# Side-chain swaps in a nanobody against 5-carboxymethyl-2-hydroxymuconate Delta-isomerase

The target was 5-carboxymethyl-2-hydroxymuconate Delta-isomerase from Limnobacter.

Target sequence: MPHVTVEYSSNLSTLDVPWVLYKLNQCLVDLDIFQESDIKTRAYRADPFLIGLQDEAVEHAFFVVRVEMLSGRERAVKVQVGQALLRTLEVLRIGLPEVTTQLTVQVQEIEPEIYFKSYTTGD

Starting nanobody, numbered sequentially rather than by an antibody scheme: QVQLQESGGGLVQPGGSLRLSCAASGLTSSTYGMGWFRQAPGKEREFVAMISLKSGNTDYADSVKGRFTISRDNGKNTVYLQMDSLKPEDTAVYYCAAGSPGRLRYRPRSGYVSWGQGTQVTVSS

This is the structural model for those sequences.
């Protein structure tokens, strides 16, 4: 662990998803609290999507990052992860002109006793 | 097959400038980035710079930030490395590479990254 899931509204049509995933992984590597090869990041484009009841005069978008990590870390470490990822999204300038985009990061915990992992080789 | 052709290397004095070019052909929808690496004699090949082919976003090695600029021409599969304020330590064979940004930055293994043949840059007084 961690598993990182990006979900974003389809009206973010110019989004460079591979670049975003690269910068998110770089952020997590730089925190030096995870094994690099354990960081697994993926993205999903939400289409269709709806934000509230939407006023046609203002266009809205969302960009959500969900980090799943094993429980047992201090609250300060979990806050650091969330803040670092949010800062990374802000530096990336996720969004479009005249579109109000909500950027969110959520850190979720998984119980170690019910998380199972194995390796296979391609031999 | 992705094919990469570098040009623009040469001999230059310290403080001078060079511009490298890399023309790419055979890029696929999975090729999101192009970049430059360098290898000095007896050393490992190291990352220099990369650019996203989708957004134009760039990343640089700390040793070249502020001196080197990577760019891409509009509508062509050619990337450039403008090298200013060159130092003797910049002497190396420079390689163009193509692949995903993460693989270019951290995992430039041959099976995941396509390489050019290299061009020599020599910085000496």
């Amino acid at each position: 662990m961690p598993h990182v899931t990006v979900e974003y509204s389809s009206n973010l049509s110019t989004l460079d998803v591979p670049w975003v995933l690269y910068k998110l992984n770089q952020c997590l590597v730089d925190l030096d609290i995870f094994q690099e090869s354990d960081i697994k990041t993926r993205a999903y484009r939400a289409d269709p999507f709806l934000i509230g009841l939407q006023d046609e005069a203002v266009e809205h978008a969302f960009f959500v990052v969900r980090v799943e990590m094993l429980s047992g870390r201090e609250r300060a470490v979990k806050v650091q992860v969330g803040q670092a990822l949010l800062r990374t999204l802000e530096v990336l300038r996720i969004g479009l002109p005249e579109v109000t985009t909500q950027l969110t990061v959520q850190v979720q915990e998984i119980e170690p006793e019910i998380y199972f992992k194995s390796y296979t080789t391609g031999d | 097959q992705v094919q990469l052709q570098e040009s623009g290397g040469g001999l230059v004095q310290p403080g001078g400038s060079l511009r490298l070019s890399c023309a790419a052909s055979g890029l696929t929808s999975s090729t999101y980035g192009m970049g430059w690496f360098r290898q000095a004699p007896g050393k490992e090949r190291e990352f220099v710079a990369m650019i996203s082919l989708k957004s134009g976003n760039t990343d640089y090695a700390d040793s070249v930030k502020g001196r080197f600029t990577i760019s891409r021409d509009n509508g062509k599969n050619t990337v450039y490395l403008q090298m200013d304020s060159l130092k003797p330590e910049d002497t190396a064979v420079y390689y163009c590479a193509a692949g995903s940004p993460g693989r270019l930055r951290y995992r430039p293994r041959s099976g995941y990254v396509s390489w050019g043949q290299g061009t020599q840059v020599t910085v000496s007084s």

All structures and binding effects described here were computed, and none was measured.

## CDR2 and CDR3 at target Asp16, Trp19 and Tyr22

The first step was N57T, in CDR2, where the binder's Asn57 rested against target Trp19. The predicted effect on binding was strongly unfavorable, and the starting design was kept. The variant could not be placed on the target with confidence. Threonine is shorter than asparagine and branches next to the backbone, so it may have fitted poorly against the indole ring or altered the loop.

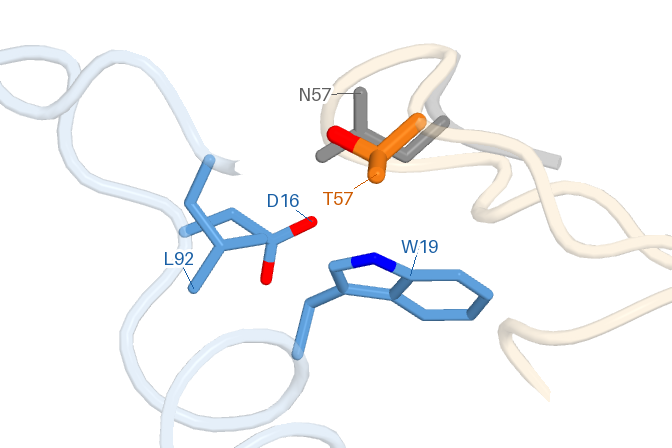
N57T with target Asp16, Trp19 and Leu92, showing the old side chain in gray, the new one in orange and the target's residues in blue. Throughout, dashed lines are the polar contacts of just the one model drawn; the discussion ignores those that don't recur across predictions.

S52E replaced a CDR2 serine that hydrogen-bonded to target Asp16 and lay against Trp19. The prediction marked it as probably a much worse binder, and it was dropped. No reliable bound structure emerged. Glutamate would remove a hydrogen-bond donor and put a larger, negatively charged group beside Asp16, a likely source of both crowding and repulsion.

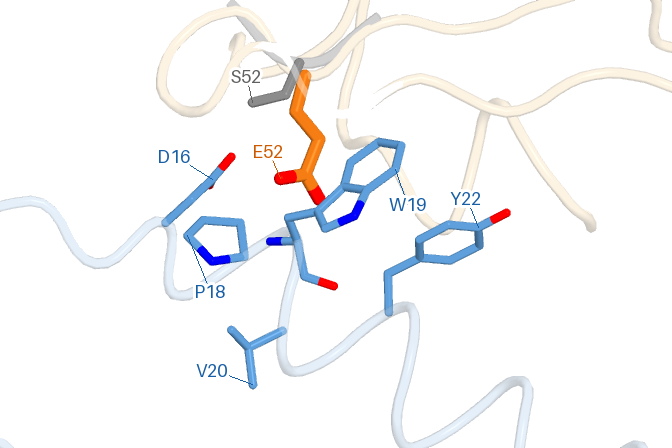
S52E laid onto the earlier design's pose, with target Asp16, Pro18, Trp19, Val20 and Tyr22.

G102V added a side chain to a CDR3 glycine that only grazed target Tyr22. With this swap, the nanobody ended up binding worse in the prediction, so Gly102 stayed. The variant's position on the target was uncertain. There may have been too little room for valine, or the loop may have needed backbone angles that glycine adopts more easily.

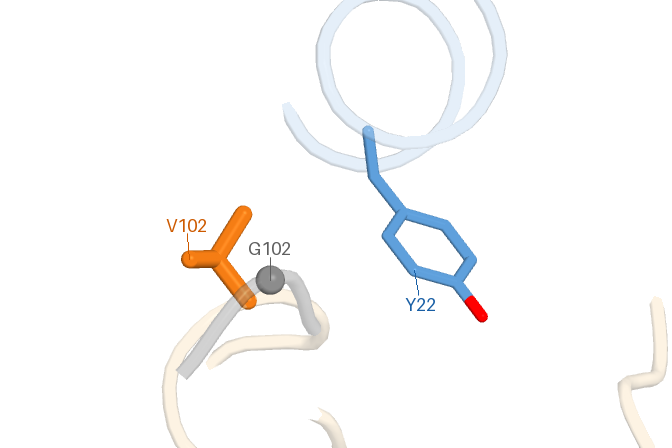
G102V with target Tyr22.

## Side chains facing target Asp16 and Pro18

K54S shortened a CDR2 lysine that leaned on target Asp16. Its computed effect on binding was essentially null, and it was not carried forward. Ser54 hardly reached Asp16, and elsewhere the salt bridge between binder Asp59 and target Lys23 disappeared. Neither contact seems to have contributed much in the starting design.

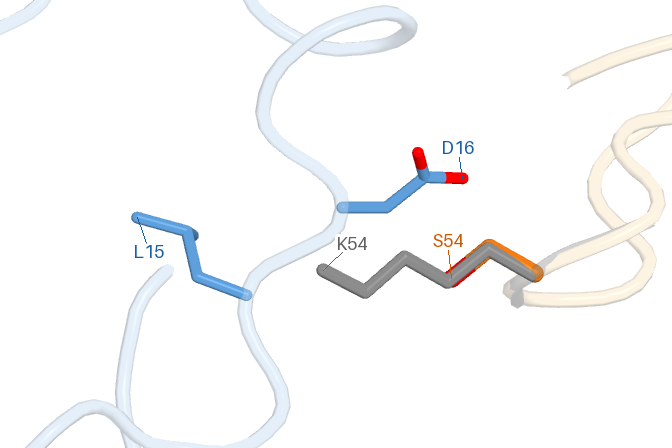
K54S with target Leu15 and Asp16.

In CDR1, Y32F removed the hydroxyl from a tyrosine that sat against target Pro18. Modelling indicated a probably neutral change, and Tyr32 was retained. Phenylalanine met Pro18 as the tyrosine had, which suggests that the hydroxyl added little to this contact.

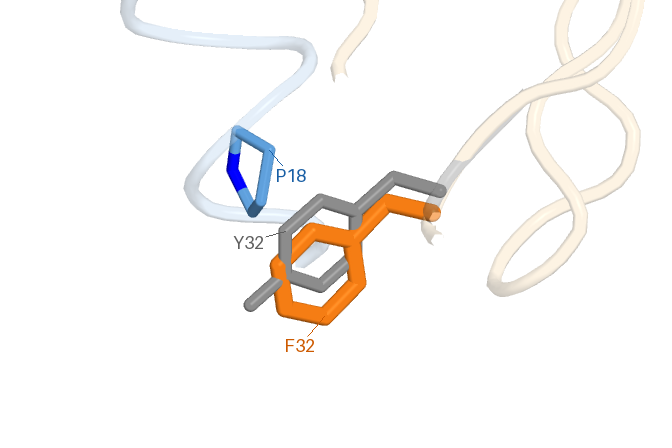
Y32F with target Pro18.

## The helix face bearing target Trp19 and Tyr22

M50E exchanged a CDR2 methionine that touched both Trp19 and Tyr22 of the target. The nanobody came out with far weaker predicted binding, leaving the starting sequence as the best design so far. Modelling gave no dependable arrangement of the complex. Methionine is flexible and nonpolar, well suited to aromatic rings, whereas a carboxylate there would probably have had to shed water with little in return.

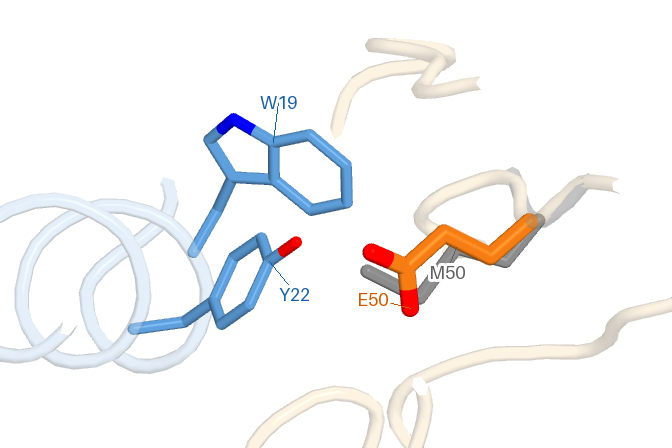
M50E overlaid on the earlier design's pose, with target Trp19 and Tyr22.

The next step, P101F, changed a CDR3 proline that also lay against target Trp19 and Tyr22. The predicted effect was strongly favorable, and this variant became the best design so far and the basis for the swaps that followed. Phe101 kept both contacts and also reached target Pro18. Its broad ring probably covered more of the nonpolar patch that these residues form on one side of the helix. The gain came even though binder Ser52 and Asp59 no longer touched target Trp19, and Asp59 lost its salt bridge to Lys23.

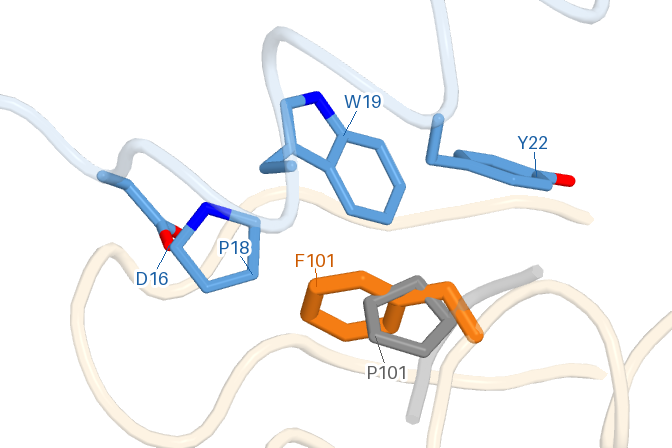
P101F with target Asp16, Pro18, Trp19 and Tyr22.

D59G removed the side chain of a CDR2 aspartate whose remaining contact was a hydrogen bond to target Tyr22. The calculation pointed to a probably much poorer binder, and the swap was set aside. The variant had no convincing placement. Glycine cannot supply that side-chain hydrogen bond, and its flexibility may also have loosened this part of CDR2.

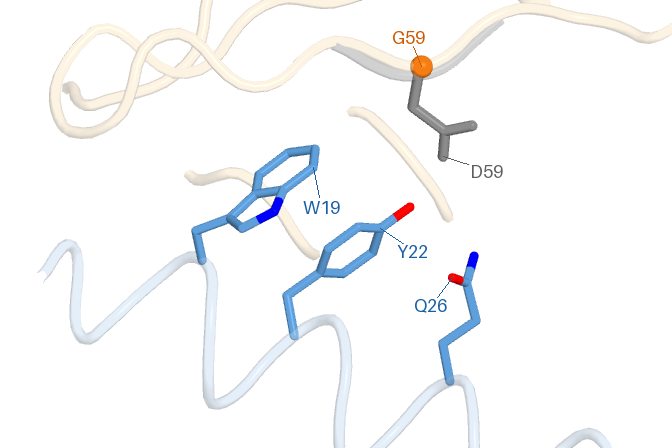
D59G laid onto the earlier design's pose, with target Trp19, Tyr22 and Gln26.

S52H put an imidazole ring in place of the binder serine that still hydrogen-bonded to target Asp16. Here the nanobody ended up with far worse modelled binding, and Ser52 remained. The new contacts could not be assigned reliably. Histidine can donate a hydrogen bond and has no negative charge, yet it fared as badly as glutamate had, so the position probably required a small side chain.

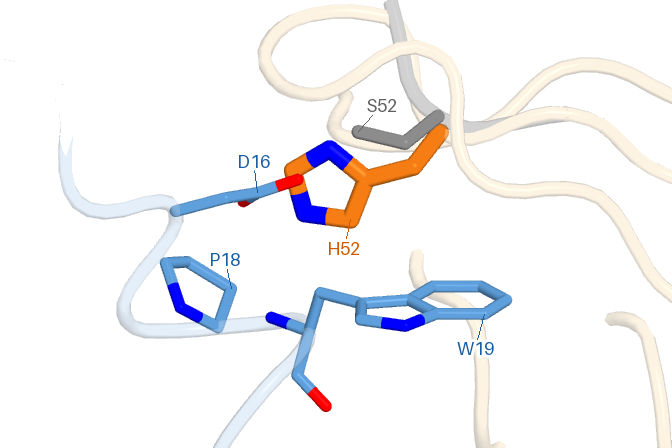
S52H superimposed on the earlier design's pose, with target Asp16, Pro18 and Trp19.

F101S replaced the CDR3 phenylalanine that spanned target Pro18, Trp19 and Tyr22. Its effect on predicted binding was highly unfavorable, and Phe101 was kept. No trustworthy model of the complex resulted. A small polar serine would leave much of the patch uncovered, consistent with the idea that phenylalanine had outperformed proline by offering more nonpolar surface.

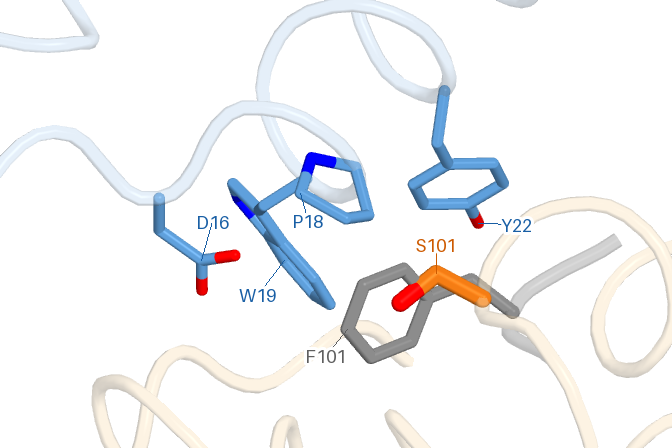
F101S with target Asp16, Pro18, Trp19 and Tyr22.

## Target Pro18 and the preceding loop

Y32R introduced a positive charge where the CDR1 tyrosine met target Pro18. The swap was predicted to be about neutral and was not adopted. Arg32 still lay against Pro18, perhaps using its aliphatic stem in place of the aromatic ring.

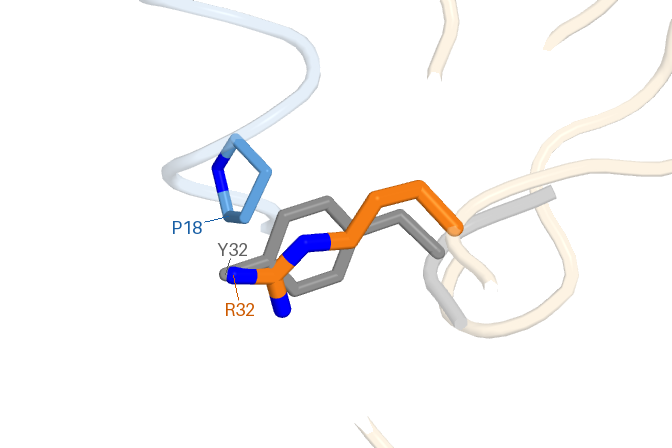
Y32R with target Pro18.

K54R altered the CDR2 lysine, which in the best design so far both touched target Asp16 and hydrogen-bonded to the backbone of Leu15. The resulting nanobody was expected to bind about as well as before, and Lys54 stayed. Arg54 kept the contact with Asp16 but not the hydrogen bond. Together with the earlier serine result, this suggested that neither that bond nor a positive charge was essential here.

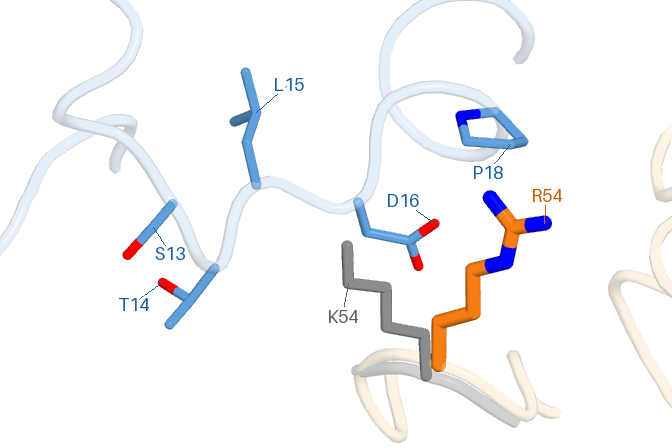
K54R with target Ser13, Thr14, Leu15, Asp16 and Pro18.

## Packing along target Pro18, Trp19 and Tyr22

N57V placed a nonpolar side chain where binder Asn57 rested on target Trp19. The computed effect on binding was strongly unfavorable, and the swap was discarded. How the variant would sit on the target remained unresolved. Valine and threonine both branch at the beta carbon and both lack the flat amide of asparagine, so their similar outcomes suggest that the amide or its shape mattered, even beside a hydrophobic ring.

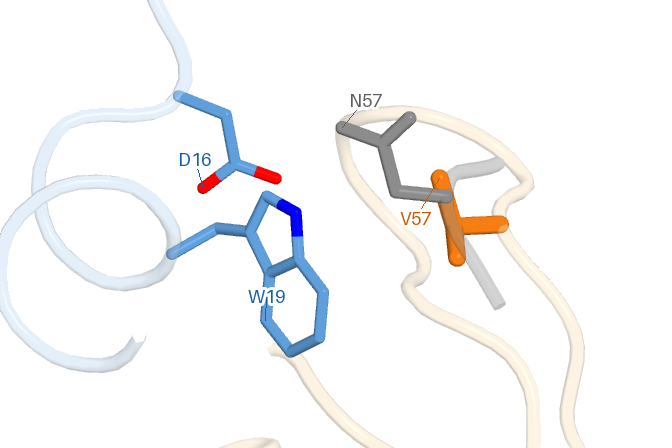
N57V with target Asp16 and Trp19.

D59I substituted isoleucine for the binder aspartate that hydrogen-bonded to target Tyr22. The prediction classed it as probably a far weaker binder, and it was not kept. Ile59 did pack against target Trp19 and Tyr22, but the hydrogen bond was gone. As with glycine, loss of the carboxylate was a plausible cause, and the added nonpolar contact apparently could not compensate.

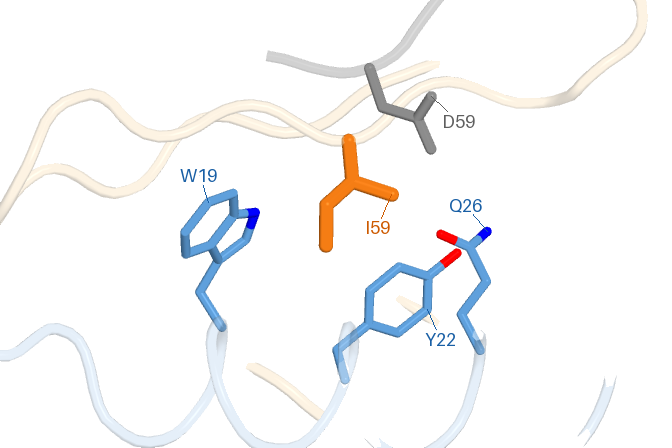
D59I with target Trp19, Tyr22 and Gln26.

Y32Q traded the CDR1 tyrosine on target Pro18 for a neutral amide. The nanobody ended up with much the same predicted binding, so the best design so far was unchanged. Gln32 also reached Pro18. Aromatic, charged and polar side chains had now all made this contact, which implied that it depended little on their chemistry.

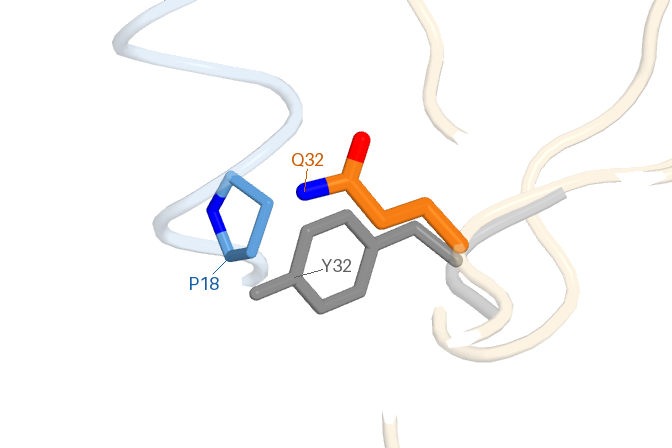
Y32Q with target Pro18.

In CDR3, R105V shortened an arginine that lay against target Tyr22. The modelled effect on binding was unfavorable, and Arg105 was retained. Val105 still touched Tyr22, so the contacts alone did not explain the decline. The length or charge of arginine may have contributed.

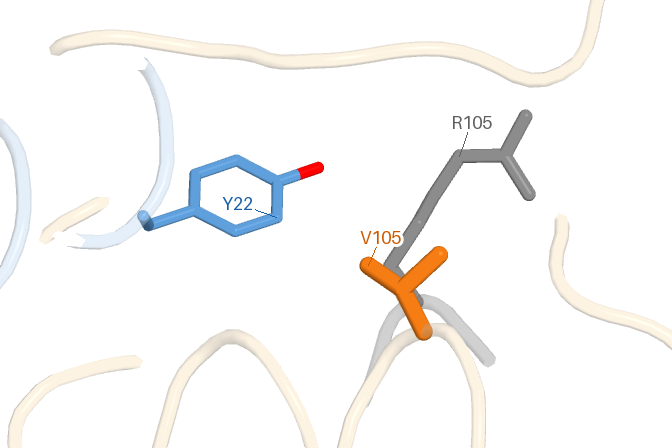
R105V with target Tyr22.

## CDR2 hydrogen bonds to target Asp16 and Tyr22

S55R enlarged a CDR2 serine that sat against target Asp16 and hydrogen-bonded to it. Modelling marked the variant as probably a much worse binder, and Ser55 stayed. No bound arrangement was predicted with confidence. Although arginine complements the charge of aspartate, it was probably too long to reproduce the close contact made by the serine hydroxyl.

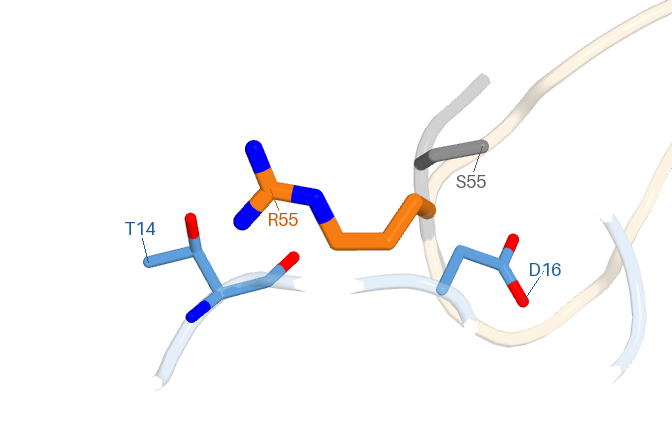
S55R with target Thr14 and Asp16.

D59E added one methylene group to the binder aspartate that hydrogen-bonded to target Tyr22. After this step, the nanobody ended up binding better in the prediction, and the variant became the best design so far. Glu59 kept the hydrogen bond to Tyr22 and now packed against that residue as well. It also hydrogen-bonded to target Gln26 and restored the salt bridge to Lys23 that had been lost with P101F. Elsewhere, binder Tyr106 gained contact with target Tyr22. The longer side chain probably brought the same negative charge within reach of more polar partners, which neither glycine nor isoleucine could engage.

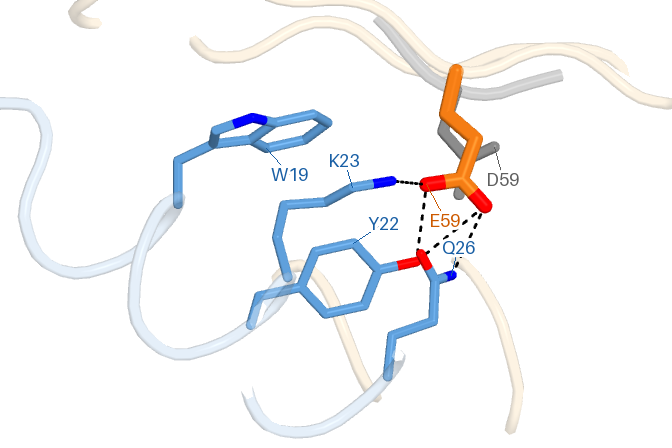
D59E with target Trp19, Tyr22, Lys23 and Gln26.

## The interface as a whole

The best design overall was P101F/D59E. It was predicted to bind far better than the starting nanobody, and its interface was modelled with confidence.

Final sequence: QVQLQESGGGLVQPGGSLRLSCAASGLTSSTYGMGWFRQAPGKEREFVAMISLKSGNTEYADSVKGRFTISRDNGKNTVYLQMDSLKPEDTAVYYCAAGSFGRLRYRPRSGYVSWGQGTQVTVSS

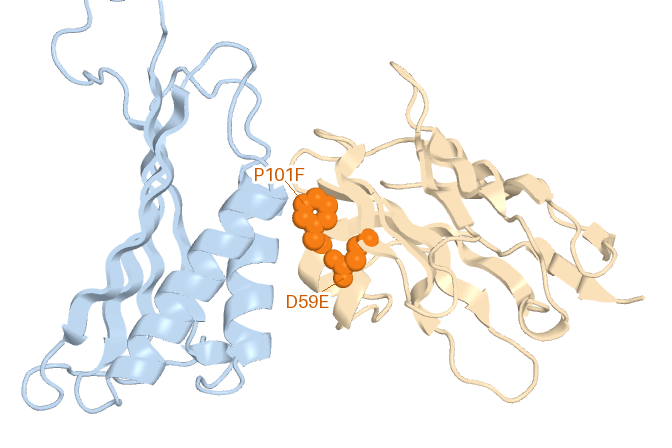
The whole final complex, with the target in pale blue, the binder in pale orange and the P101F/D59E side chains as orange spheres.

On this target, the predictions favored a binder that covered the nonpolar helix face of Pro18, Trp19 and Tyr22 while pairing with the polar residues around it. A large aromatic side chain at binder position 101 served best among those tried, with nonpolar Met50 on the same patch. Position 59 favored an acidic side chain long enough to reach target Tyr22, Lys23 and Gln26. Small hydroxyl side chains suited binder positions 52 and 55 beside target Asp16, and asparagine suited position 57 on Trp19. Binder Tyr106, which hydrogen-bonded to target Gln26, and Arg107, which formed a salt bridge with target Glu36, were never varied, so their importance remained untested.

The predictions weighed most heavily against bulky residues at binder positions 52 and 55, a negative charge at 50, beta-branched residues at 57, loss of the carboxylate at 59 and a small polar residue at 101. Valine in place of Gly102 or Arg105 was also disfavored, though less severely. Positions 32 and 54 touched the target but accepted every swap tried with little predicted change, and so appeared to leave the most freedom in the choice of side chain.